A nanobody against a Halomonas DUF306 domain

A surface that mixes greasy and charged side chains poses a double problem: a binder must cover the first without leaving the second short of partners. The site on this DUF306 domain-containing protein from Halomonas combined largely nonpolar strand residues with loops bearing acids, an arginine and a tryptophan. All structures and outcomes described here were model predictions, not experimental results.

Target sequence: MSNDSADLLYGRWAAEPAWCESDGEGTPITLSKGRFEGRENVCEMETSPVGESEWTAELQCSGEGMASSERLRMHVEDDAMTLTYLDRDGAVVSLTRCP

Starting nanobody: EVQLVESGGGLVQAGGSLGLSCSASGLIFGNYFMGWYRQAPGKQREFVARITSGGSAIYADTVKGRFTISRDNAKNTVYLQMNSLKPEDTAVYYCSSEVPLMGTYWGQGTLVTVSS

Computed backbone of the complex, before any changes:
């Protein structure tokens, strides 16, 4: 049951559509089961469904010699994701799915 | 490609004011946290101010009450108003744009010199 909705979350996501094919300046993140991978960050990701096509995620990240944590809310609609940084005043970023 | 271009730097007397701006291109501006950092000769780059995509601002303790960051999403521009300038504020000021956990981009820098 829950793995079907989680398939909507997994994939490559970019803040700009042009980043999906870029290899240097902007890069997509990759979401997969238990993982959030960016250009310079690798995070263990624990997701909890909170509605249809919506999750909260708790990230434990390592990168640049530092460990950190982040709480996110992620909402997927078609090829768009609304990413909310719960620890950063609820700031919102829009991502697009990469092909 | 993302480009950040700072302007407004120059020479100013202690106690004076100076406004910096940073024009961004190649990005969906409202999707980014914008910030200012500075680097004095012989020192490490240090945080000055940051404003979230939603408009919340935070400042380094050394500039609180004197500096104000703001953004104009219609003009793809972030500003740093610097008041009550001190010689210790002399540095190259860098604009940054960030999507947290995804990446940070930097401008080329603009020099601010505060003379006594």
């Amino acid at each position: 049951m829950s793995n079907d909705s989680a398939d909507l979350l997994y994939g490559r996501w970019a803040a700009e559509p042009a980043w999906c094919e870029s290899d240097g300046e902007g890069t997509p993140i990759t979401l997969s089961k238990g993982r959030f991978e960016g250009r310079e960050n690798v995070c263990e990701m624990e997701t909890s469904p909170v509605g249809e096509s919506e999750w909260t995620a708790e990230l434990q990240c390592s990168g640049e010699g530092m460990a950190s944590s982040e709480r996110l809310r992620m909402h997927v609609e078609d090829d768009a994701m609304t990413l909310t940084y719960l620890d950063r005043d609820g700031a919102v970023v829009s991502l697009t799915r990469c092909p | 490609e993302v480009q950040l271009v700072e302007s407004g730097g120059g020479l100013v007397q202690a106690g004076g004011s100076l406004g910096l701006s940073c024009s961004a291109s190649g990005l969906i501006f409202g999707n980014y946290f914008m910030g200012w950092y500075r680097q004095a000769p012989g020192k490490q780059r240090e945080f000055v101010a940051r404003i979230t995509s939603g408009g919340s601002a935070i400042y380094a303790d050394t500039v609180k009450g004197r500096f104000t960051i703001s953004r104009d999403n219609a003009k793809n521009t972030v500003y740093l108003q610097m008041n009550s300038l001190k010689p210790e504020d002399t540095a190259v000021y860098y604009c940054s744009s960030e999507v947290p956990l995804m990446g940070t981009y930097w401008g080329q820098g603009t020099l601010v010199t505060v003379s006594s």

Numbering runs sequentially along each chain rather than by an antibody scheme. At the start, the binder's CDR1 met target E16, W19, R88 and the strand around V93, while CDR2 lay against target D89, A91 and V92. CDR3 reached target W19, I29, F36, Y85 and L95, among others. Every edit was made to the nanobody, and each design was built from and compared with the best so far, called the reference.

Design 1. The variant with G to L at position 103 showed better predicted binding. This CDR3 glycine had made no lasting contact, whereas leucine packed on target W19, plausibly because its branched hydrocarbon suited the flat indole. Binder V2 also reached W19, and binder F33 and M102 gained target Y85 and A15 respectively, though binder V99 left target V93. The edit was carried forward.

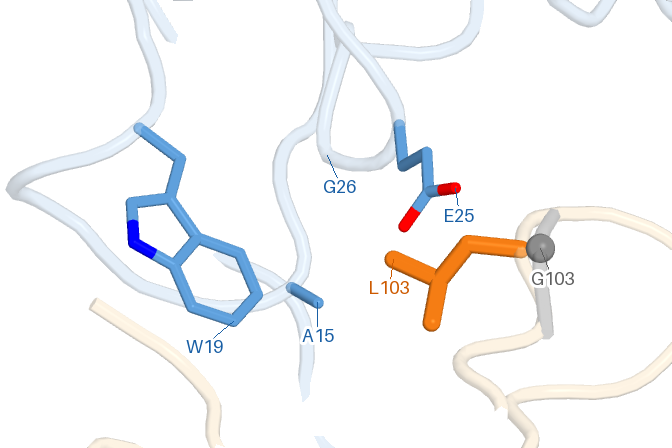
G to L at position 103, with the old residue in gray, the new in orange, and target A15, W19, E25 and G26 in blue. Only one of the repeated predictions is pictured each time, with dashes for its possible hydrogen bonds; the description keeps to bonds found in a majority of the models.

Design 2. Changing G to A at position 26 brought a large loss in predicted affinity. The CDR1 glycine had only grazed target E16 and W19, yet with alanine no reliable complex emerged. Such slight contacts did not explain the loss; the loop may have needed a backbone conformation that glycine adopts most easily.

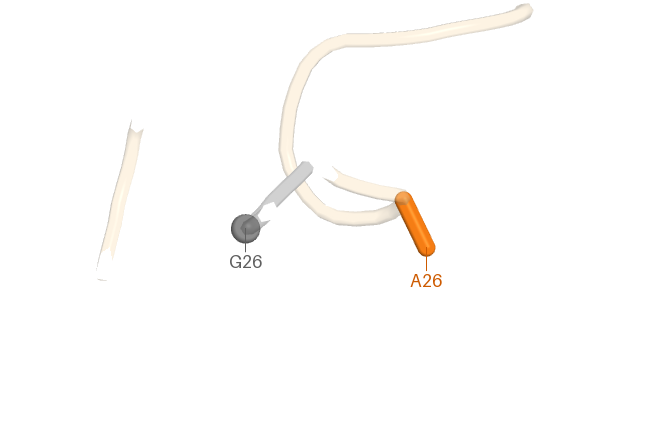
G to A at position 26, laid onto the earlier pose, with no target residue near enough to draw.

Design 3. The binder with Y to L at position 32 was predicted to be far weaker than the reference. In CDR1, tyrosine had hydrogen-bonded to target E16 and rested on target W19. Leucine offered neither a hydroxyl nor an aromatic ring, which may be why the variant could not be placed with confidence.

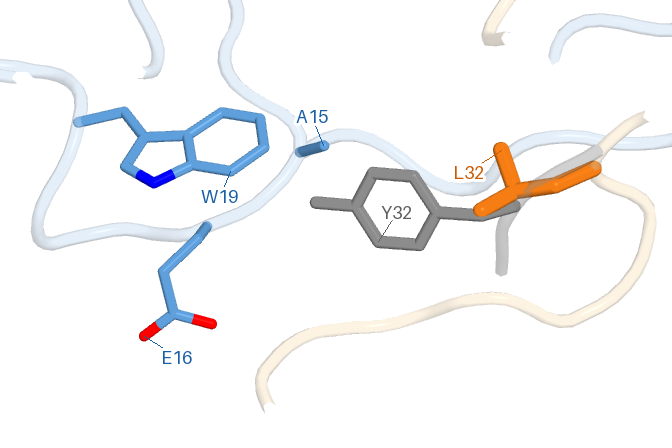
Y to L at position 32, beside target A15, E16 and W19.

Design 4. The variant with L to F at position 101 showed much poorer predicted binding. This CDR3 leucine had packed on target F36 and E70, with a backbone hydrogen bond to target N41. Phenylalanine kept that packing and touched target N41 and Y85, but its backbone bonded to target R39 instead. Binder V2 and Y32 both lost target W19, suggesting that accommodating the ring disturbed the interface elsewhere.

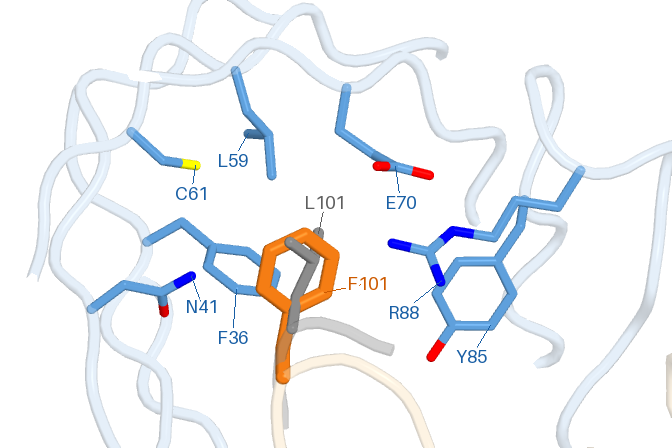
L to F at position 101, among target F36, N41, E70 and Y85.

Design 5. Changing L to Y at position 103 gave a loss in predicted affinity. Tyrosine still met target W19, spread onto target A15, E25, G26 and T27, and hydrogen-bonded to the backbone of the last two. Binder V99 regained target V93, while binder M102 lost target A15. The wider contacts did not account for the decline, although burying polar backbone may have cost more than the new bonds repaid.

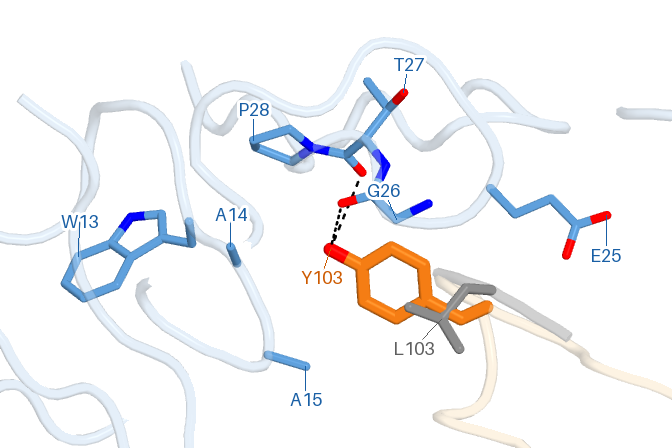
L to Y at position 103, near target A15, E25, G26 and T27.

Design 6. With G to D at position 26, the binder was predicted to be far weaker and had no dependable pose. Aspartate added negative charge in the vicinity of target E16, but neutral alanine had also fared badly. The simpler inference was that this part of CDR1 needed glycine's flexibility or small size.

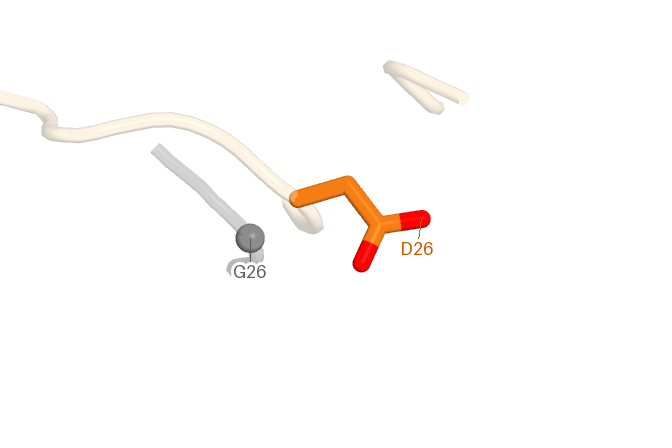
G to D at position 26, with no target residue close enough to appear.

Design 7. The variant with P to Y at position 100 showed much poorer predicted binding. Proline had lain against target Y85 and R88, its backbone hydrogen-bonded to Y85. With tyrosine, the placement of the nanobody became uncertain. Proline's compact ring probably both fitted the space and held CDR3 in shape.

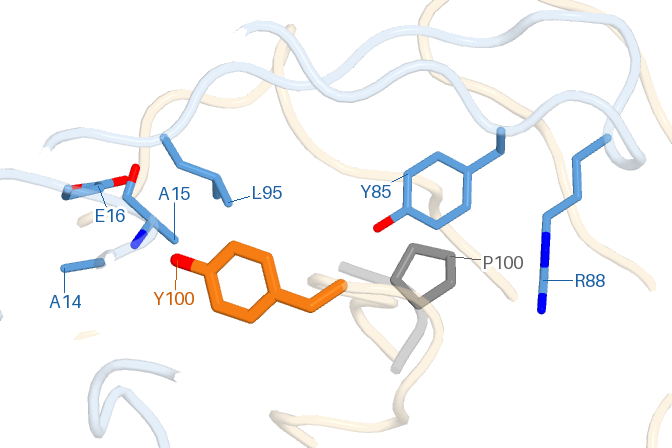
P to Y at position 100, overlaid on the earlier pose near target Y85, R88 and L95.

Design 8. Combining L to I at position 103 with Y to L at position 105 produced a large loss in predicted affinity. Isoleucine stayed on target W19, but binder L105 only brushed target E25, where tyrosine had covered both residues. Binder V2, F33 and T52 lost target W19, Y85 and A91 respectively, though binder V99 regained target V93. The missing aromatic ring was a plausible cause, but neither edit was tested alone.

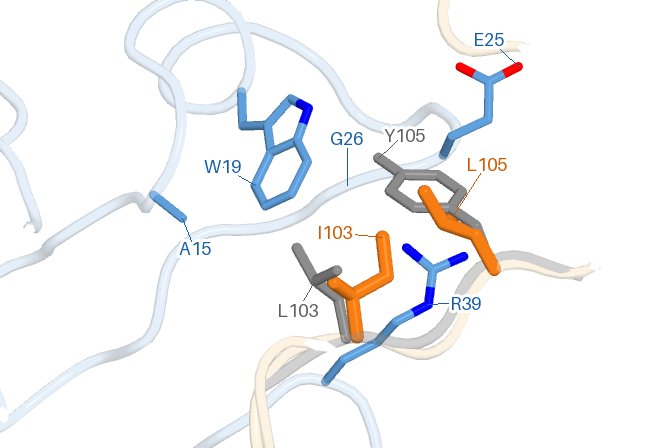
L to I at position 103 and Y to L at position 105, near target W19, E25 and G26.

Design 9. The binder with I to R at position 28 and P to I at position 100 was predicted to be far weaker than the reference. Binder I28 had packed on target E16 and bonded to it through the backbone. Arginine might have paired with that acid, yet no credible complex formed. Losing the proline against target Y85 and R88 would fit design 7, but the two effects could not be separated.

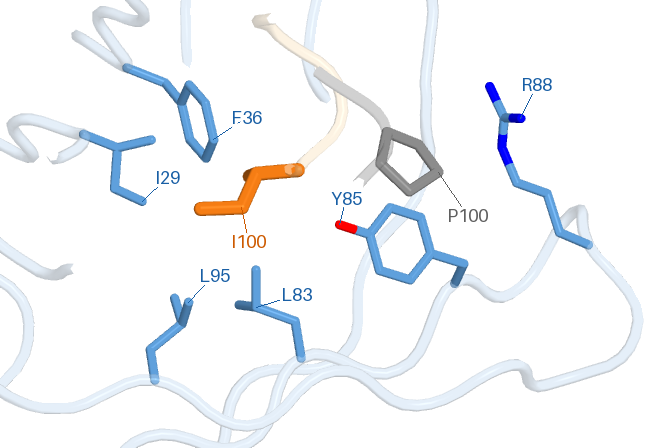
P to I at position 100, among target I29, F36, Y85 and R88.

Design 10. The variant with S to F at position 56 showed essentially unchanged predicted binding. In CDR2, serine had both touched and hydrogen-bonded to target D89; phenylalanine kept only the packing. Binder V99 regained target V93 and binder M102 lost target A15. The hydrogen bond appeared dispensable, perhaps because water competed for it. The reference kept its serine.

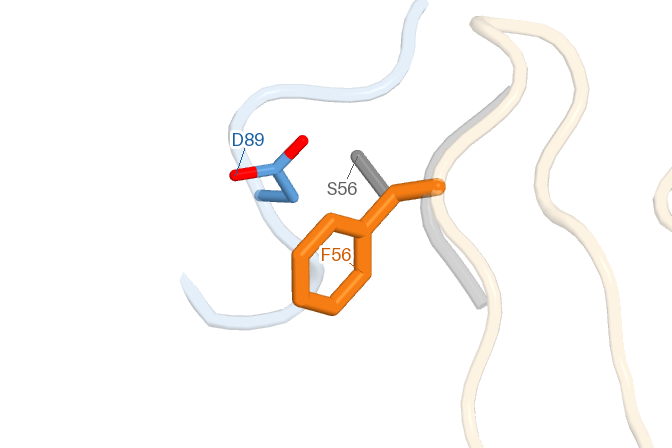
S to F at position 56, next to target D89.

Design 11. Changing V to I at position 99 yielded a gain in predicted affinity. The CDR3 valine had scarcely reached target A15, Y85 and V93, whereas isoleucine packed on target A15, W19 and V93. One extra carbon seemed to fill a nonpolar gap while preserving valine's branching near the backbone. This design became the reference.

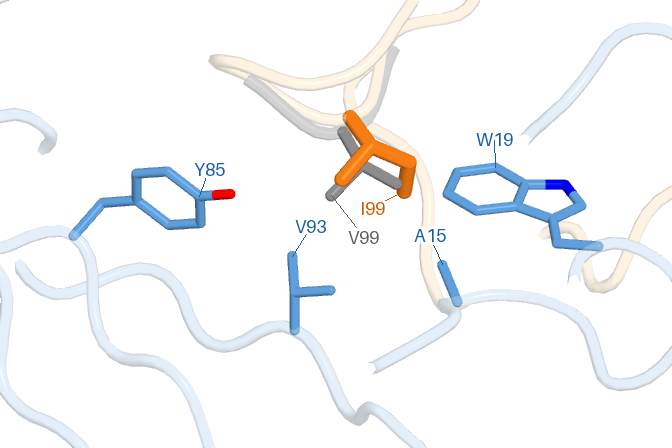
V to I at position 99, among target A15, W19, Y85 and V93.

Design 12. The binder with M to F at position 102 and L to W at position 103 was predicted to be far weaker. Phenylalanine kept methionine's contacts with target I29 and L95 and added target F36 and L83. Tryptophan reached target A14, A15, G26, I29 and L95 and bonded to the backbone of target T27. Both positions, however, left target W19. Two large rings may have rearranged CDR3, though neither could be blamed individually.

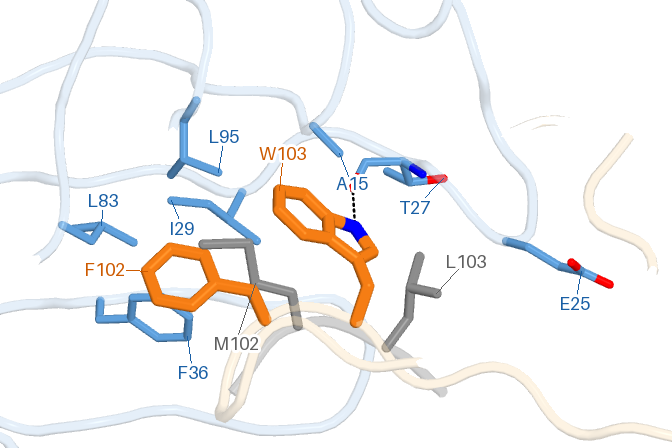
M to F at position 102 and L to W at position 103, near target A15, T27, I29, F36 and L95.

Design 13. The variant with F to D at position 33 showed much poorer predicted binding. This CDR1 phenylalanine had packed on target R88 and A91. Aspartate could in principle have paired with the arginine, but no convincing pose was found. The spot apparently called for a nonpolar face more than an opposite charge.

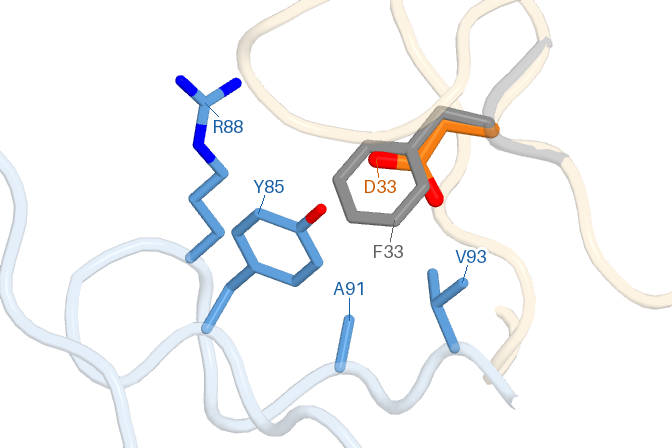
F to D at position 33, superimposed on the earlier pose beside target Y85, R88, A91 and V93.

Design 14. Changing L to Y at position 101 caused a large loss in predicted affinity. Tyrosine retained target F36 and E70, touched target C61, and hydrogen-bonded to target S68 and E70. It gave up leucine's packing on target Y85 and the backbone bond to target N41, and binder I99 lost target A15. Phenylalanine had forfeited the same N41 bond, hinting that it mattered more than added side-chain contacts.

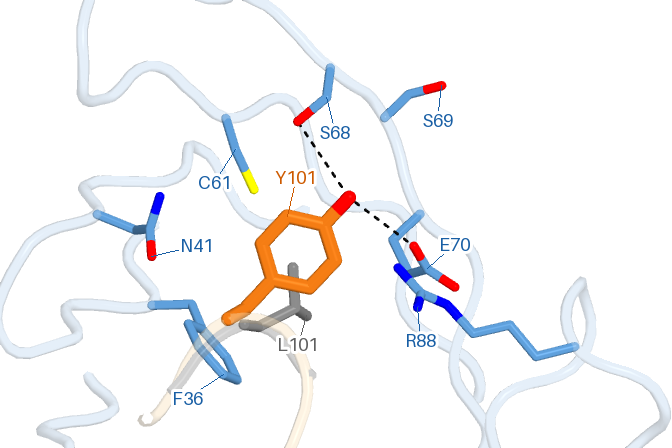
L to Y at position 101, among target F36, N41, C61, S68 and E70.

Design 15. With N to L at position 31, the binder was predicted to be far weaker than the reference. The CDR1 asparagine had packed on target V93 and hydrogen-bonded to the backbone of target S94. Leucine, unable to make that bond, lay on target W19 as the pose shifted. Binder I28 and Y32 switched their hydrogen bonds from target E16 to E25, and binder F33 left target R88. The amide had probably kept the loop in register.

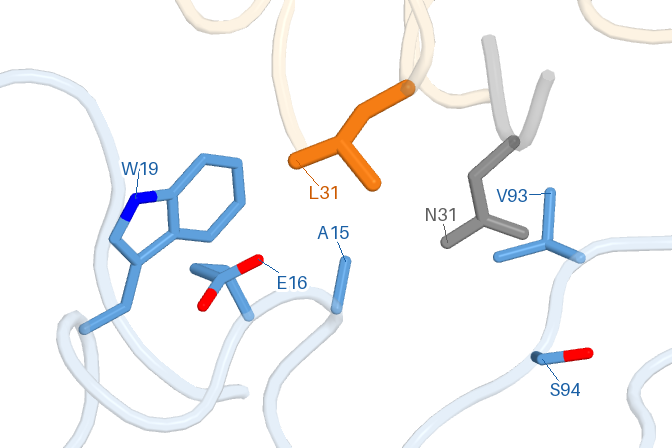
N to L at position 31, with target E16, W19, V93 and S94.

Design 16. The variant with F to W at position 33 showed much poorer predicted binding. Tryptophan still packed on target R88 and A91, and binder L103 gained target E25. However, binder N31 lost target V93 and S94, and binder S56 no longer packed on target D89. The larger ring seemed to push its neighbors away; taken with design 13, this suggested that both size and nonpolar character mattered.

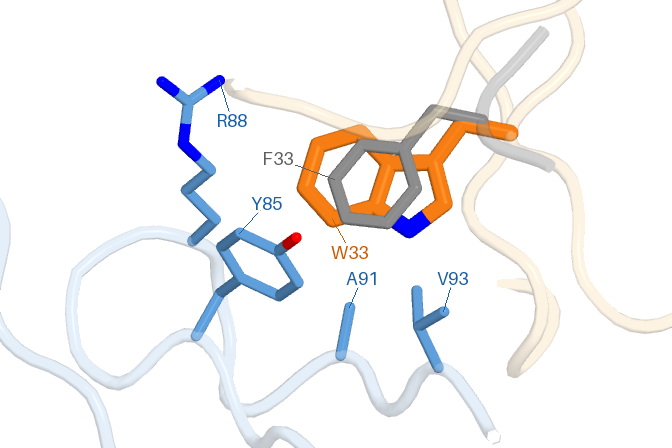
F to W at position 33, against target Y85, R88, A91 and V93.

Design 17. Changing N to D at position 31 led to a large loss in predicted affinity and left the pose unresolved. Aspartate is nearly the same shape as asparagine, but is charged and cannot donate a side-chain hydrogen bond. Since leucine also lacked a donor, both results pointed to the amide's bond with the backbone of target S94.

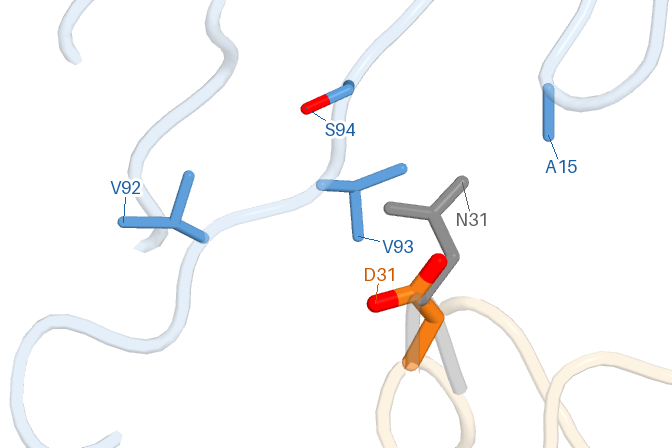
N to D at position 31, beside target V92, V93 and S94.

Design 18. The binder with I to T at position 28 and M to I at position 102 was predicted to be stronger than the reference. Threonine kept the backbone bond to target E16 and replaced nonpolar packing on that acid with a side-chain hydrogen bond. Isoleucine held target I29 and L95 and exchanged target W19 for F36. Binder L101 gained target C61, while binder I99 lost target A15. Each edit suited its surroundings chemically, but their shares of the gain were unknown. Both were carried forward.

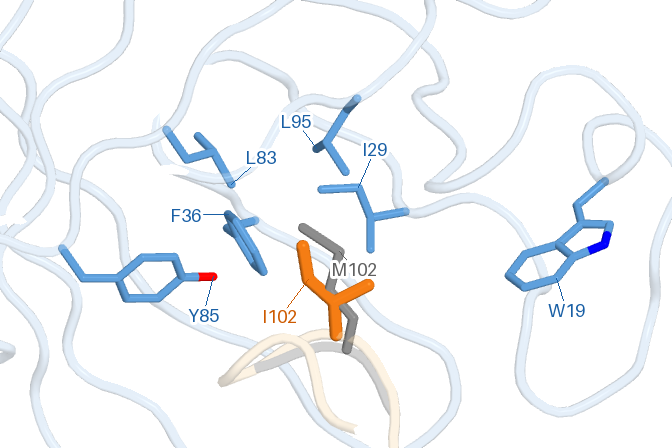
M to I at position 102, among target W19, I29, F36 and L95.

Design 19. The variant with L to W at position 101 showed about the same predicted binding. Tryptophan lost leucine's contact with target F36, but packed on target N41, C61, S68 and E70 and hydrogen-bonded to E70. Unlike phenylalanine and tyrosine, it preserved the backbone bond to N41. That bond may therefore have mattered more than size, although the three rings were tried in different references. Leucine was retained.

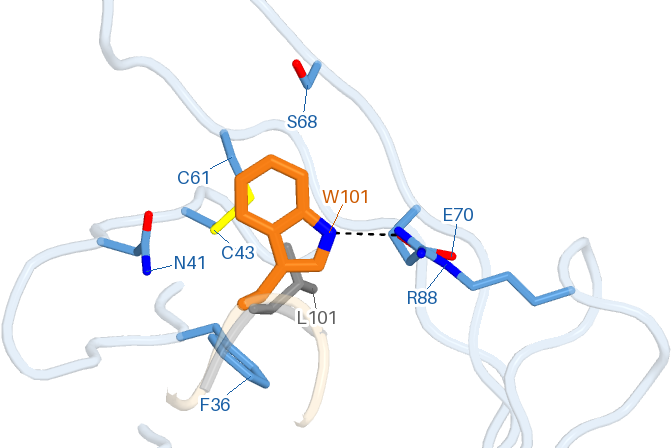
L to W at position 101, near target F36, N41, C61, S68 and E70.

Design 18 was the best overall, with a confidently modelled interface and far better predicted binding than the start. It carried I to T at position 28, V to I at position 99, M to I at position 102 and G to L at position 103.

Final nanobody: EVQLVESGGGLVQAGGSLGLSCSASGLTFGNYFMGWYRQAPGKQREFVARITSGGSAIYADTVKGRFTISRDNAKNTVYLQMNSLKPEDTAVYYCSSEIPLILTYWGQGTLVTVSS

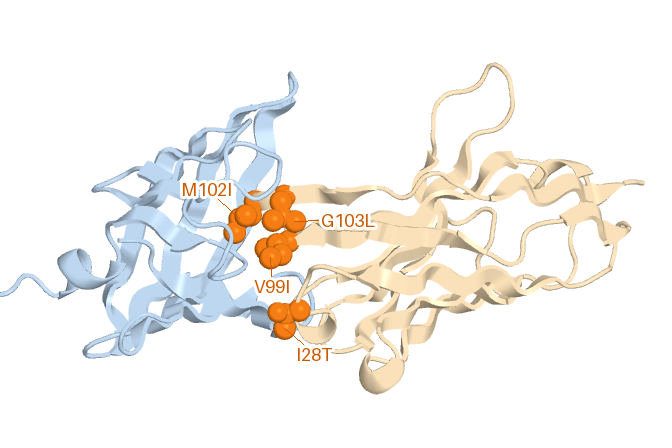
The final complex, with the target pale blue, the binder pale orange, and side chains that differ from the start as orange spheres.

For this target, the predictions favored a CDR3 of medium-sized aliphatic side chains: binder I99 on target V93, I102 against target I29, F36 and L95, and L103 on target W19. They also favored keeping binder P100 against target Y85 and R88 and, less certainly, binder Y105 over target W19 and E25. Position 101 accepted leucine or tryptophan, both of which preserved the backbone bond to target N41.

In CDR1, the predictions favored neutral hydrogen-bond donors, with binder Y32 and probably T28 facing target E16, and binder N31 facing the backbone of target S94. Position 33 was best served by phenylalanine on target R88 and A91, and position 26 by glycine, while position 56 in CDR2 tolerated a very different side chain. The changes to avoid were replacing binder G26 or P100, putting aspartate at the CDR1 positions tried, and adding rings that gained local contacts while displacing existing backbone bonds or the packing on target W19.